Biochemist: The target is the sensor of ECF-type sigma factor from Flavobacteriaceae.

Target sequence: MKKYILPILIFLFSLNVTAQKDRNKIHALKVSFITEQLDLTEQEAQKFWPVYNDHNKKMSNLKYQEMRALRKELKSNIETLTEEKALEFLKKINSIELKEHKYKQEYAAKLKTILSAKKIIKLRVAEEDFKRKMLERWKYHKNNHRQ

Starting minibinder sequence: SEDAEERALIREFLQFFLKQVDKIEARNPDDPESRRAIDSARAQIRALLESVDTNPDVEELLDRLEEIFEFVLKLADFNGDPGIVAELLKFFAQ

Co-folded model of the target and the binder:
Amino acid sequence: MKKYILPILIFLFSLNVTAQKDRNKIHALKVSFITEQLDLTEQEAQKFWPVYNDHNKKMSNLKYQEMRALRKELKSNIETLTEEKALEFLKKINSIELKEHKYKQEYAAKLKTILSAKKIIKLRVAEEDFKRKMLERWKYHKNNHRQ
Amino acid sequence: SEDAEERALIREFLQFFLKQVDKIEARNPDDPESRRAIDSARAQIRALLESVDTNPDVEELLDRLEEIFEFVLKLADFNGDPGIVAELLKFFAQ
């Protein structure tokens, strides 16, 4: 275990440097949880986290910026929608779906070079479990916290 | 049902986030930059509250909840509210 202390410290330092003004506190909790659930080796973790974080950033931008903007524009134009405008919206929707598919394919390909298929499946389970851990901790906090 | 319990927890958690945003606003009442971020946080929280019972995709609700949590933490940290940051993270420590 002592041989892994330095890599862990370097990883934690990197989180502090790169995420000082970002969401580094929740990110650190998620990193710890997924690392434990997948039993990531040092070598796996060093390759996995940049790929995972890049993918999630791309998917978040696509979902919460591009699609949100499109939904807002569609709602603003729905009552006056012409056939020409509808075709334009359909093209924009298709473009977003193509990007989503491309990003998922690239991510799946990169993950296969880093993790076993068993760990990739465990990752999907761990992602679901982390979201519900957030709710479980809230339920515990609500029931046992002095407020 | 299990979905109904999860939706109730999401709603309660979002209401807790609104309380934290209110505290941040009270500590920083005269900063217009903070006001814009606070208004954005409220709008996002309320939009999700409006869809909690009607969105059939609970996984999407959980994704949005996580994003809002991160945004509220960032807001508290930016405004120098370490007590609020500590409270928001406290339930992960146990």
């Amino acid at each position: 275990m002592k041989k892994y202390i330095l890599p862990i410290l370097i990883f934690l330092f990197s989180l502090n440097v790169t995420a000082q003004k970002d969401r580094n506190k929740i990110h650190a909790l998620k990193v710890s949880f997924i690392t434990e659930q997948l039993d990531l080796t040092e070598q796996e973790a060093q390759k996995f986290w940049p790929v995972y974080n890049d993918h999630n950033k791309k998917m978040s931008n696509l979902k919460y910026q591009e699609m949100r903007a499109l939904r807002k524009e569609l709602k603003s134009n729905i009552e006056t929608l012409t056939e020409e405008k509808a075709l334009e919206f359909l093209k924009k929707i298709n473009s977003i779906e193509l990007k989503e598919h491309k990003y998922k394919q690239e991510y799946a390909a990169k993950l296969k070079t880093i993790l076993s298929a068993k760990k990739i499946i465990k990752l999907r389970v761990a992602e679901e479990d982390f979201k519900r851990k957030m709710l479980e901790r809230w339920k515990y906090h609500k029931n046992n916290h002095r407020q | 049902s299990e979905d109904a319990e999860e939706r109730a927890l999401i709603r309660e958690f979002l209401q807790f986030f609104l309380k934290q945003v209110d505290k941040i606003e009270a500590r920083n009442p005269d900063d217009p930059e903070s006001r814009r971020a606070i208004d954005s946080a409220r709008a996002q929280i309320r939009a999700l509250l409006e869809s909690v019972d009607t969105n059939p995709d609970v996984e999407e609700l959980l994704d949005r909840l996580e994003e809002i949590f991160e945004f509220v933490l960032k807001l508290a940290d930016f405004n120098g509210d370490p007590g609020i940051v500590a409270e928001l993270l406290k339930f992960f420590a146990q």

All structures and binding outcomes here are computed predictions, not measurements.

In the first round, what comes of changing binder Leu73 to His, in helix 3?

Structural biologist: Predicted binding is stronger, and this becomes the current lead. Leucine rests against target Ile26, whereas histidine only grazes target Asn24 and Lys25. Elsewhere, binder Leu88 gains contact with target Trp138 and His141, and binder Phe91 with target Tyr140, so the benefit may be indirect.

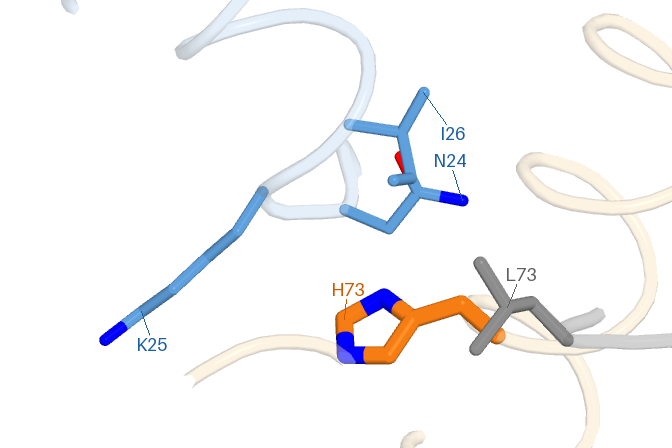
Leu73 to His, with the old side chain gray, the new one orange, and target Asn24, Lys25 and Ile26 blue. In every panel, a dashed line is a polar contact in that particular model; a bond that most other predictions lack is treated as absent in the text.

Biochemist: What about Phe13 to Gln in helix 1, with Leu62 to Phe in helix 3?

Structural biologist: Predicted affinity falls sharply, so neither is kept. In the current lead, Phe13 lies against target Trp138, and Leu62 against target Lys131, Arg132 and Leu135. The variant cannot be placed reliably, leaving lost aromatic packing and crowding as guesses.

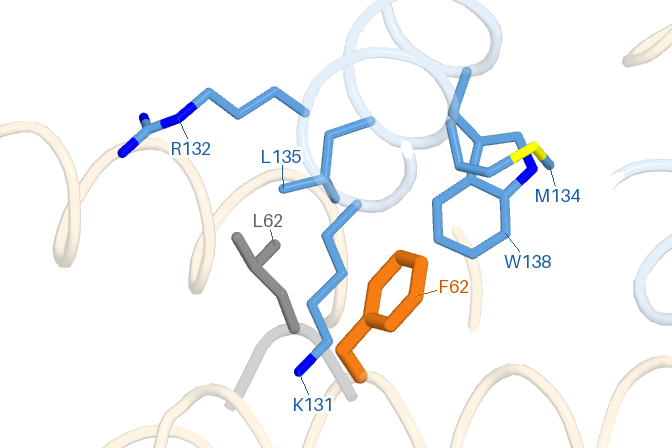
Leu62 to Phe, among target Lys131, Arg132, Met134, Leu135 and Trp138.

Biochemist: And Phe91 to Ile, in helix 4?

Structural biologist: That edit is predicted to be helpful and is carried forward. Phenylalanine touches target Arg137, Tyr140 and His141; isoleucine trades Tyr140 for Trp138. A compact, branched hydrophobe may fit this patch better, even though binder Leu88 loses its hold there.

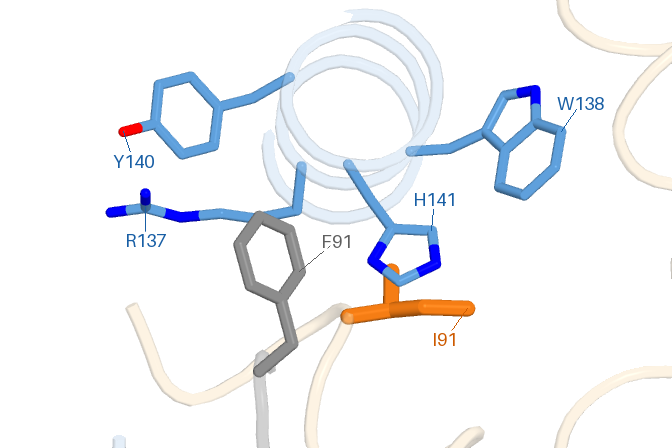
Phe91 to Ile, beside target Arg137, Trp138, Tyr140 and His141.

Biochemist: The next round combines Glu70 to Leu, in helix 3, with His73 to Leu and Ile91 to Phe.

Structural biologist: It is far inferior by the score and is dropped. It undoes both earlier gains and removes an acid lying against target Ile26. No trustworthy arrangement of the complex emerges, and the share owed to Leu70 is unknown.

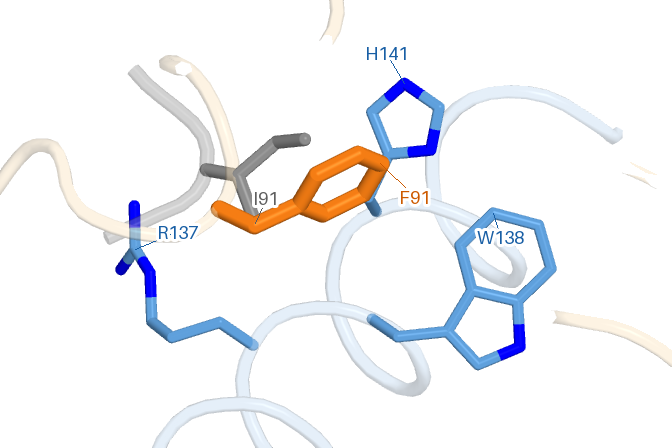
Ile91 to Phe, beside target Arg137, Trp138 and His141.

Biochemist: How do Leu9 to Gly in helix 1 and Glu66 to Gln in helix 3 fare?

Structural biologist: Predicted binding is weaker, and the current lead stands. Leu9 spans target Leu135, Trp138, Lys139 and Lys142, a surface glycine hardly reaches. Gln66 still sits against target Lys30, Phe130 and Met134, but lacks the charge for the salt bridge to Lys30. Either loss could matter.

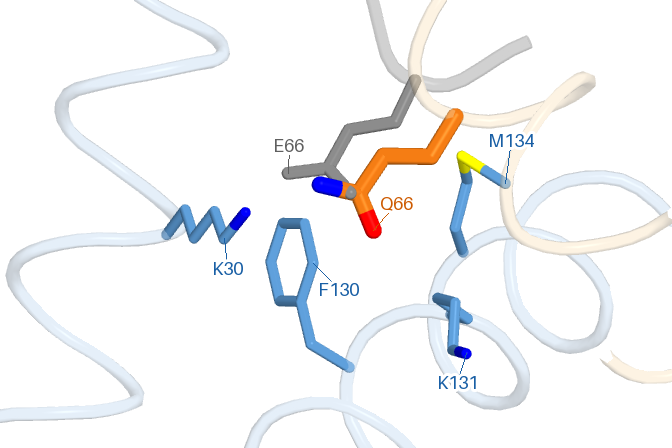
Glu66 to Gln, with target Lys30, Phe130, Lys131 and Met134.

Biochemist: What follows from Arg64 to Gln in helix 3, plus Ala93 to Gly in the tail?

Structural biologist: Predicted affinity rises, and both join the current lead. Glutamine keeps the contact with target Tyr64 while removing a positive charge near target Arg68, plausibly easing repulsion. Gly93 just brushes target Arg137, where alanine has no steady partner. Binder Glu67 and Glu70 also gain hydrogen bonds to target Ser60 and His27, respectively. Neither edit can take sole credit.

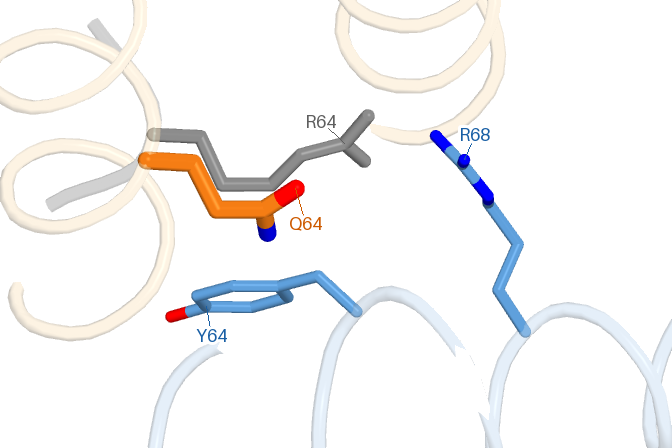
Binder Arg64 to Gln, near target Tyr64 and Arg68.

Biochemist: How about Leu9 to Phe with Glu70 to Asp?

Structural biologist: The pair is predicted to be very harmful and is discarded. Phe9 retains target Trp138 and Lys139 but loses Leu135 and Lys142. Asp70, one carbon shorter than glutamate, gives up packing against target Ile26 and His27 and the hydrogen bond to His27. Shape and reach seem to count, even within a chemical class.

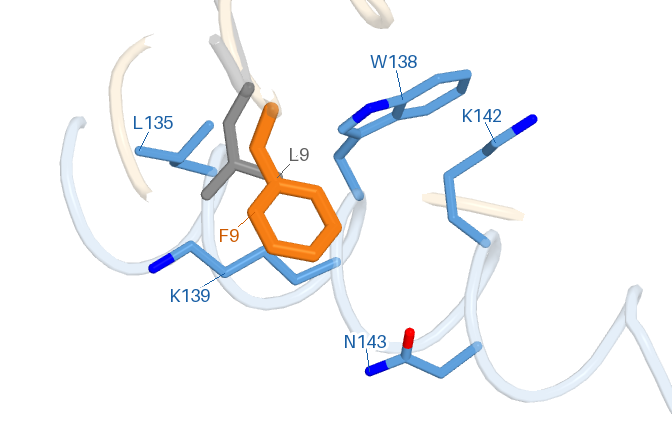
Leu9 to Phe, facing target Leu135, Trp138, Lys139 and Lys142.

Biochemist: What does Gln44 to Leu do, in helix 2?

Structural biologist: Predicted binding is essentially unchanged, so the current lead keeps glutamine. That side chain skims target Arg68, and leucine skims target Tyr64 and Arg68, probably too lightly to matter.

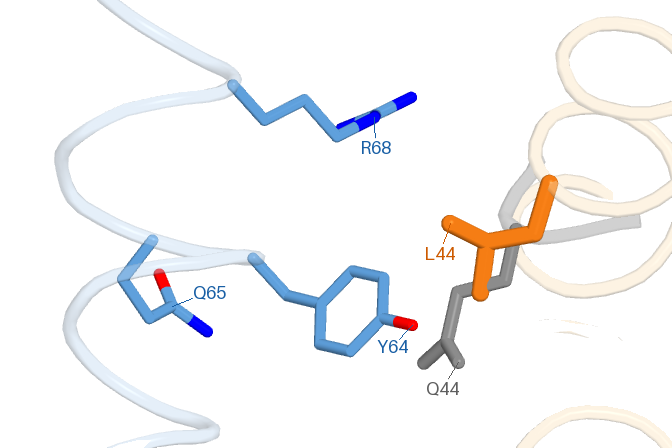
Gln44 to Leu, near target Tyr64, Gln65 and Arg68.

Biochemist: And Phe13 to Leu, together with Glu59 to Gln in helix 3?

Structural biologist: Predicted affinity falls, and both are set aside. Leu13 still meets target Trp138, but binder Leu9 loses its contacts with that ring and with target Leu135. Gln59 forfeits salt bridges to target Lys131 and Arg132, while also removing a negative charge beside target Glu128. This round cannot separate those effects.

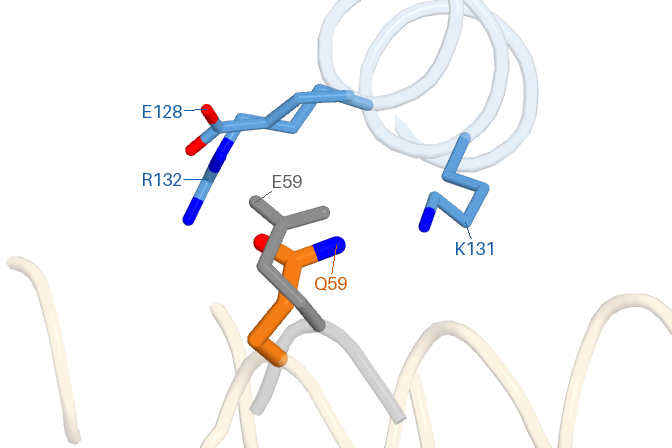
Glu59 to Gln, beside target Glu128, Lys131 and Arg132.

Biochemist: Suppose Glu59 to Gln comes with Leu62 to Ala instead?

Structural biologist: That is predicted to be harmless, though it isn't adopted. Gln59 hydrogen-bonds to target Lys131, and the small Ala62 touches that lysine but no longer target Arg132 or Leu135. The Glu59 salt bridges look dispensable here, which casts suspicion on Leu13 in the previous round.

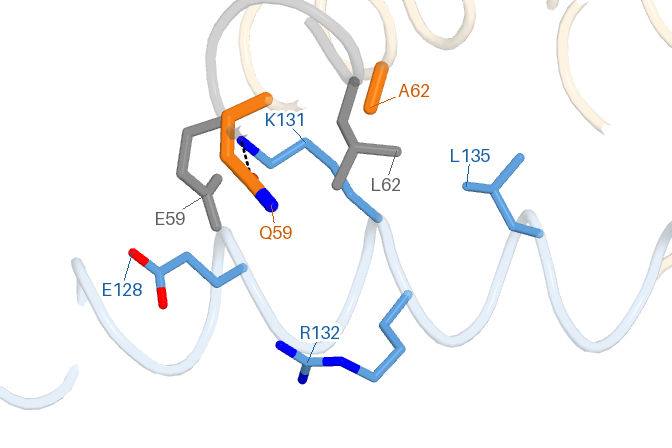
Leu62 to Ala and Glu59 to Gln, with target Glu128, Lys131, Arg132 and Leu135.

Biochemist: What happens with Leu65 to Glu, in helix 3?

Structural biologist: Predicted binding is much weaker, so leucine stays. It nestles against target Met134, whereas glutamate leaves the methionine and scarcely reaches target Lys131 and Leu135. A carboxylate probably suits this greasy spot poorly, since shielding a charge from water is costly. Binder Leu9 also loses target Trp138 and Lys142.

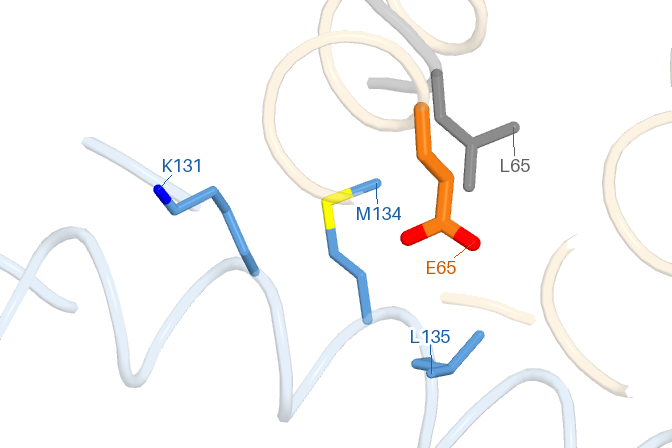
Leu65 to Glu, facing target Lys131, Met134 and Leu135.

Biochemist: And Ile91 to Gln?

Structural biologist: Predicted affinity falls steeply, and isoleucine is retained. The backbone hydrogen bond to target Arg137 survives, but packing against target Arg137, Trp138 and His141 disappears. Binder Glu70 loses its hydrogen bonds too. As a lone edit, this suggests that the nonpolar side chain supplies something the backbone bond cannot.

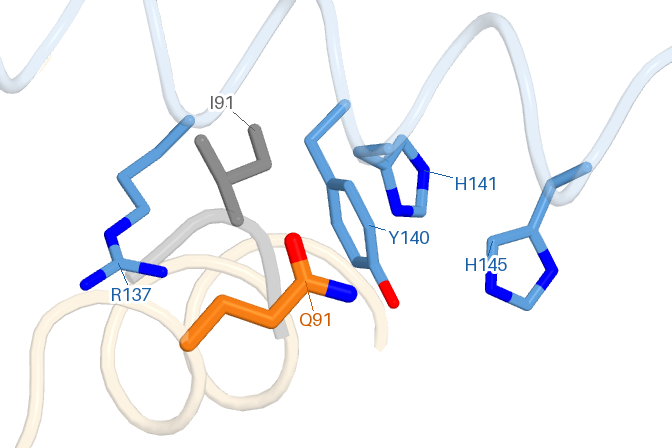
Ile91 to Gln, with the old binder overlaid on the new pose, near target Arg137, Tyr140, His141 and His145.

Biochemist: Next are Glu6 to Met and Glu12 to Asp in helix 1, with Gln94 to Asp at the tail's end.

Structural biologist: Together they are predicted to be very harmful, and none is kept. Met6 still touches target Leu135 but cannot form the salt bridge to target Arg132. Asp12 preserves the bridge to target Lys142, and Asp94 exchanges contact with target Leu29 for a bridge to target Arg137. Binder Leu9 again comes away from target Trp138 and Lys142. The contacts identify no single culprit.

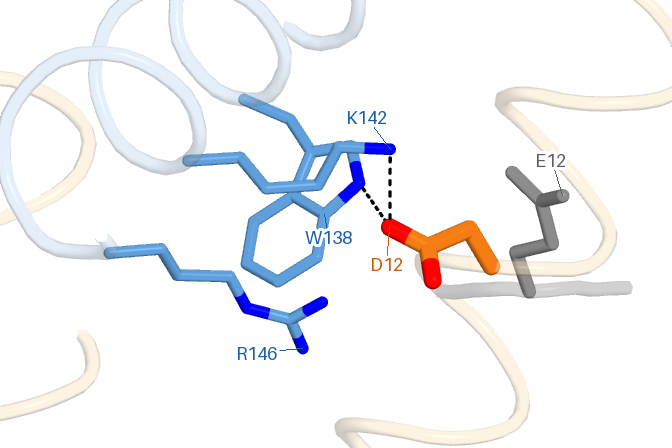
Glu12 to Asp, near target Trp138, Lys142 and Arg146.

Biochemist: What of Glu67 to Tyr and Phe78 to Asp, both in helix 3?

Structural biologist: This design is superior by the score and becomes the current lead. Glu67 hydrogen-bonds to target Ser60 and touches target Tyr64; tyrosine lies against both and hydrogen-bonds to target Gln65. Position 78 has no stable target contact before or after. The broad ring is a tempting explanation, but it isn't tested alone.

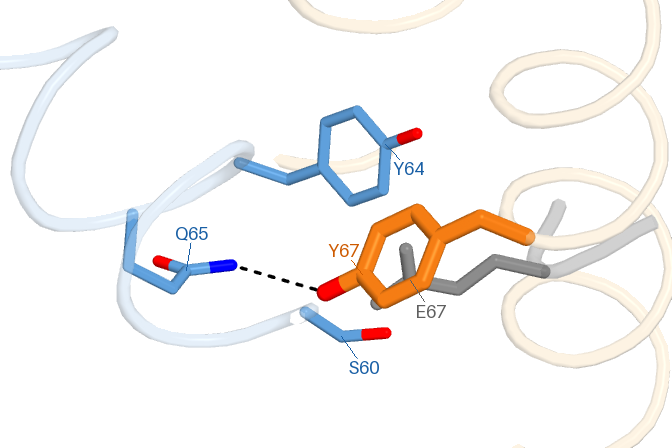
Glu67 to Tyr, beside target Ser60, Tyr64 and Gln65.

Biochemist: How does Glu59 to Lys with Ile91 to Ser compare?

Structural biologist: Predicted binding is weaker, so the current lead holds. Lys59 lies against target Glu128 but cannot pair with the positive target Lys131 and Arg132. Ser91, like glutamine there, keeps only the backbone bond to target Arg137. That fits a need for hydrophobic packing at 91, though the charge reversal may contribute.

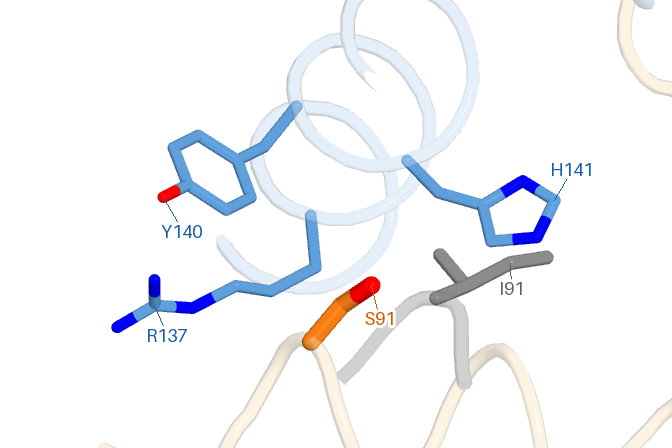
Ile91 to Ser, with the old binder overlaid on the new pose, near target Arg137, Tyr140 and His141.

Biochemist: What about Gln44 to Leu again, now with Lys74 to Ile and Asp77 to Val in helix 3?

Structural biologist: Predicted affinity rises, and all three are carried forward. Position 44 shifts from target Arg68 to Tyr64. Lys74 hardly meets target Asn24 and Asp77 has no steady partner, but Ile74 and Val77 both settle against target Arg23, with Ile74 also covering Asn24. Binder Asp78 now forms a salt bridge with that arginine, and binder His73 hydrogen-bonds to its backbone. Since Leu44 alone is neutral in an earlier design, this new patch is the likelier cause.

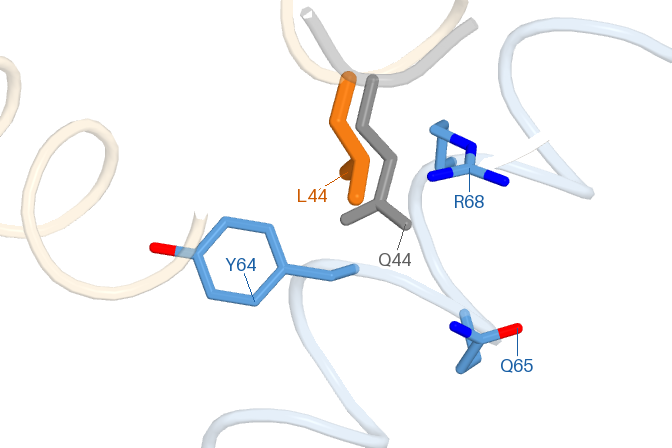
Gln44 to Leu, alongside target Tyr64, Gln65 and Arg68.

Biochemist: And Glu5 to Ser with Ile10 to Val, in helix 1?

Structural biologist: Predicted affinity stays about level, and the edits aren't taken up. Ser5 loses the salt bridge to target Lys139, while the smaller Val10 still reaches target Leu135. That bridge appears to add little.

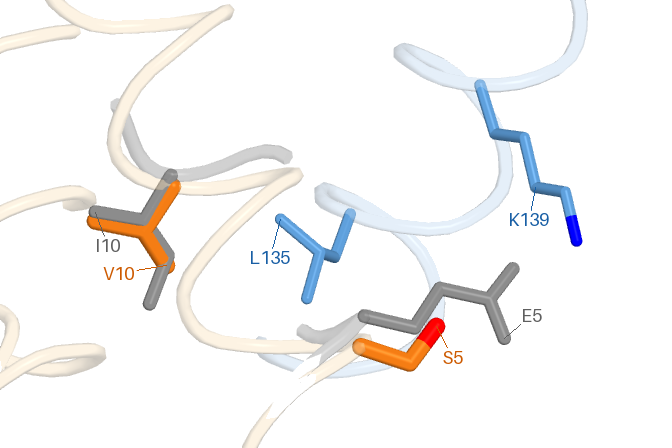
Ile10 to Val and Glu5 to Ser, with target Leu135 and Lys139.

Biochemist: Which design is best overall?

Structural biologist: The one carrying Leu44, Gln64, Tyr67, His73, Ile74, Val77, Asp78, Ile91 and Gly93. Its predicted binding is far stronger than the starting design's, and its interface is modelled with confidence.

Final sequence: SEDAEERALIREFLQFFLKQVDKIEARNPDDPESRRAIDSARALIRALLESVDTNPDVEELLDQLEYIFEFVHILAVDNGDPGIVAELLKIFGQ

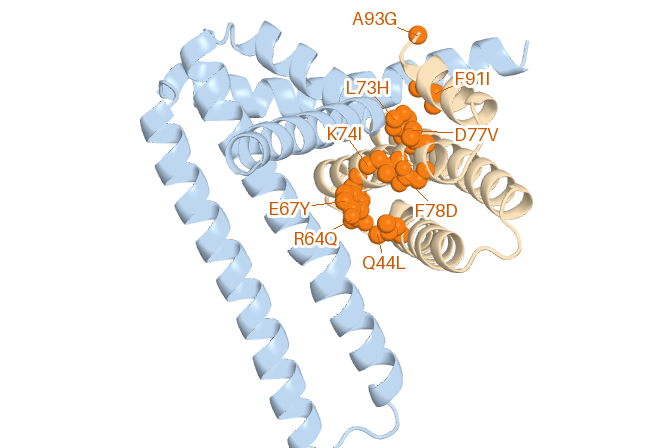
The whole final complex, with the target pale blue, the binder pale orange, and side chains that differ from the start as orange spheres.

Biochemist: So what does this target want from a binder?

Structural biologist: The predictions favor well-fitted hydrophobic side chains along the target helix bearing Met134, Leu135 and Trp138. The clearest cases are binder Leu65 and Ile91, with Leu9 and Phe13 supported by combined edits. Binder Phe16, Phe69 and Phe92 also line this surface but are untested.

Around that core, they favor histidine over leucine at binder position 73. Grouped edits point to glutamates at 66 and 70, a neutral residue at 64, tyrosine at 67, and branched hydrophobes at 74 and 77 with an acid at 78 to surround target Arg23. Binder positions 5, 10, 59 and 62 appear to tolerate some smaller or uncharged replacements.

The predictions argue against an acid at 65, polar residues at 91 and, less certainly, glycine or phenylalanine at 9. Although the site is rich in positive charge, preserving its hydrophobic packing appears to matter more than keeping every salt bridge.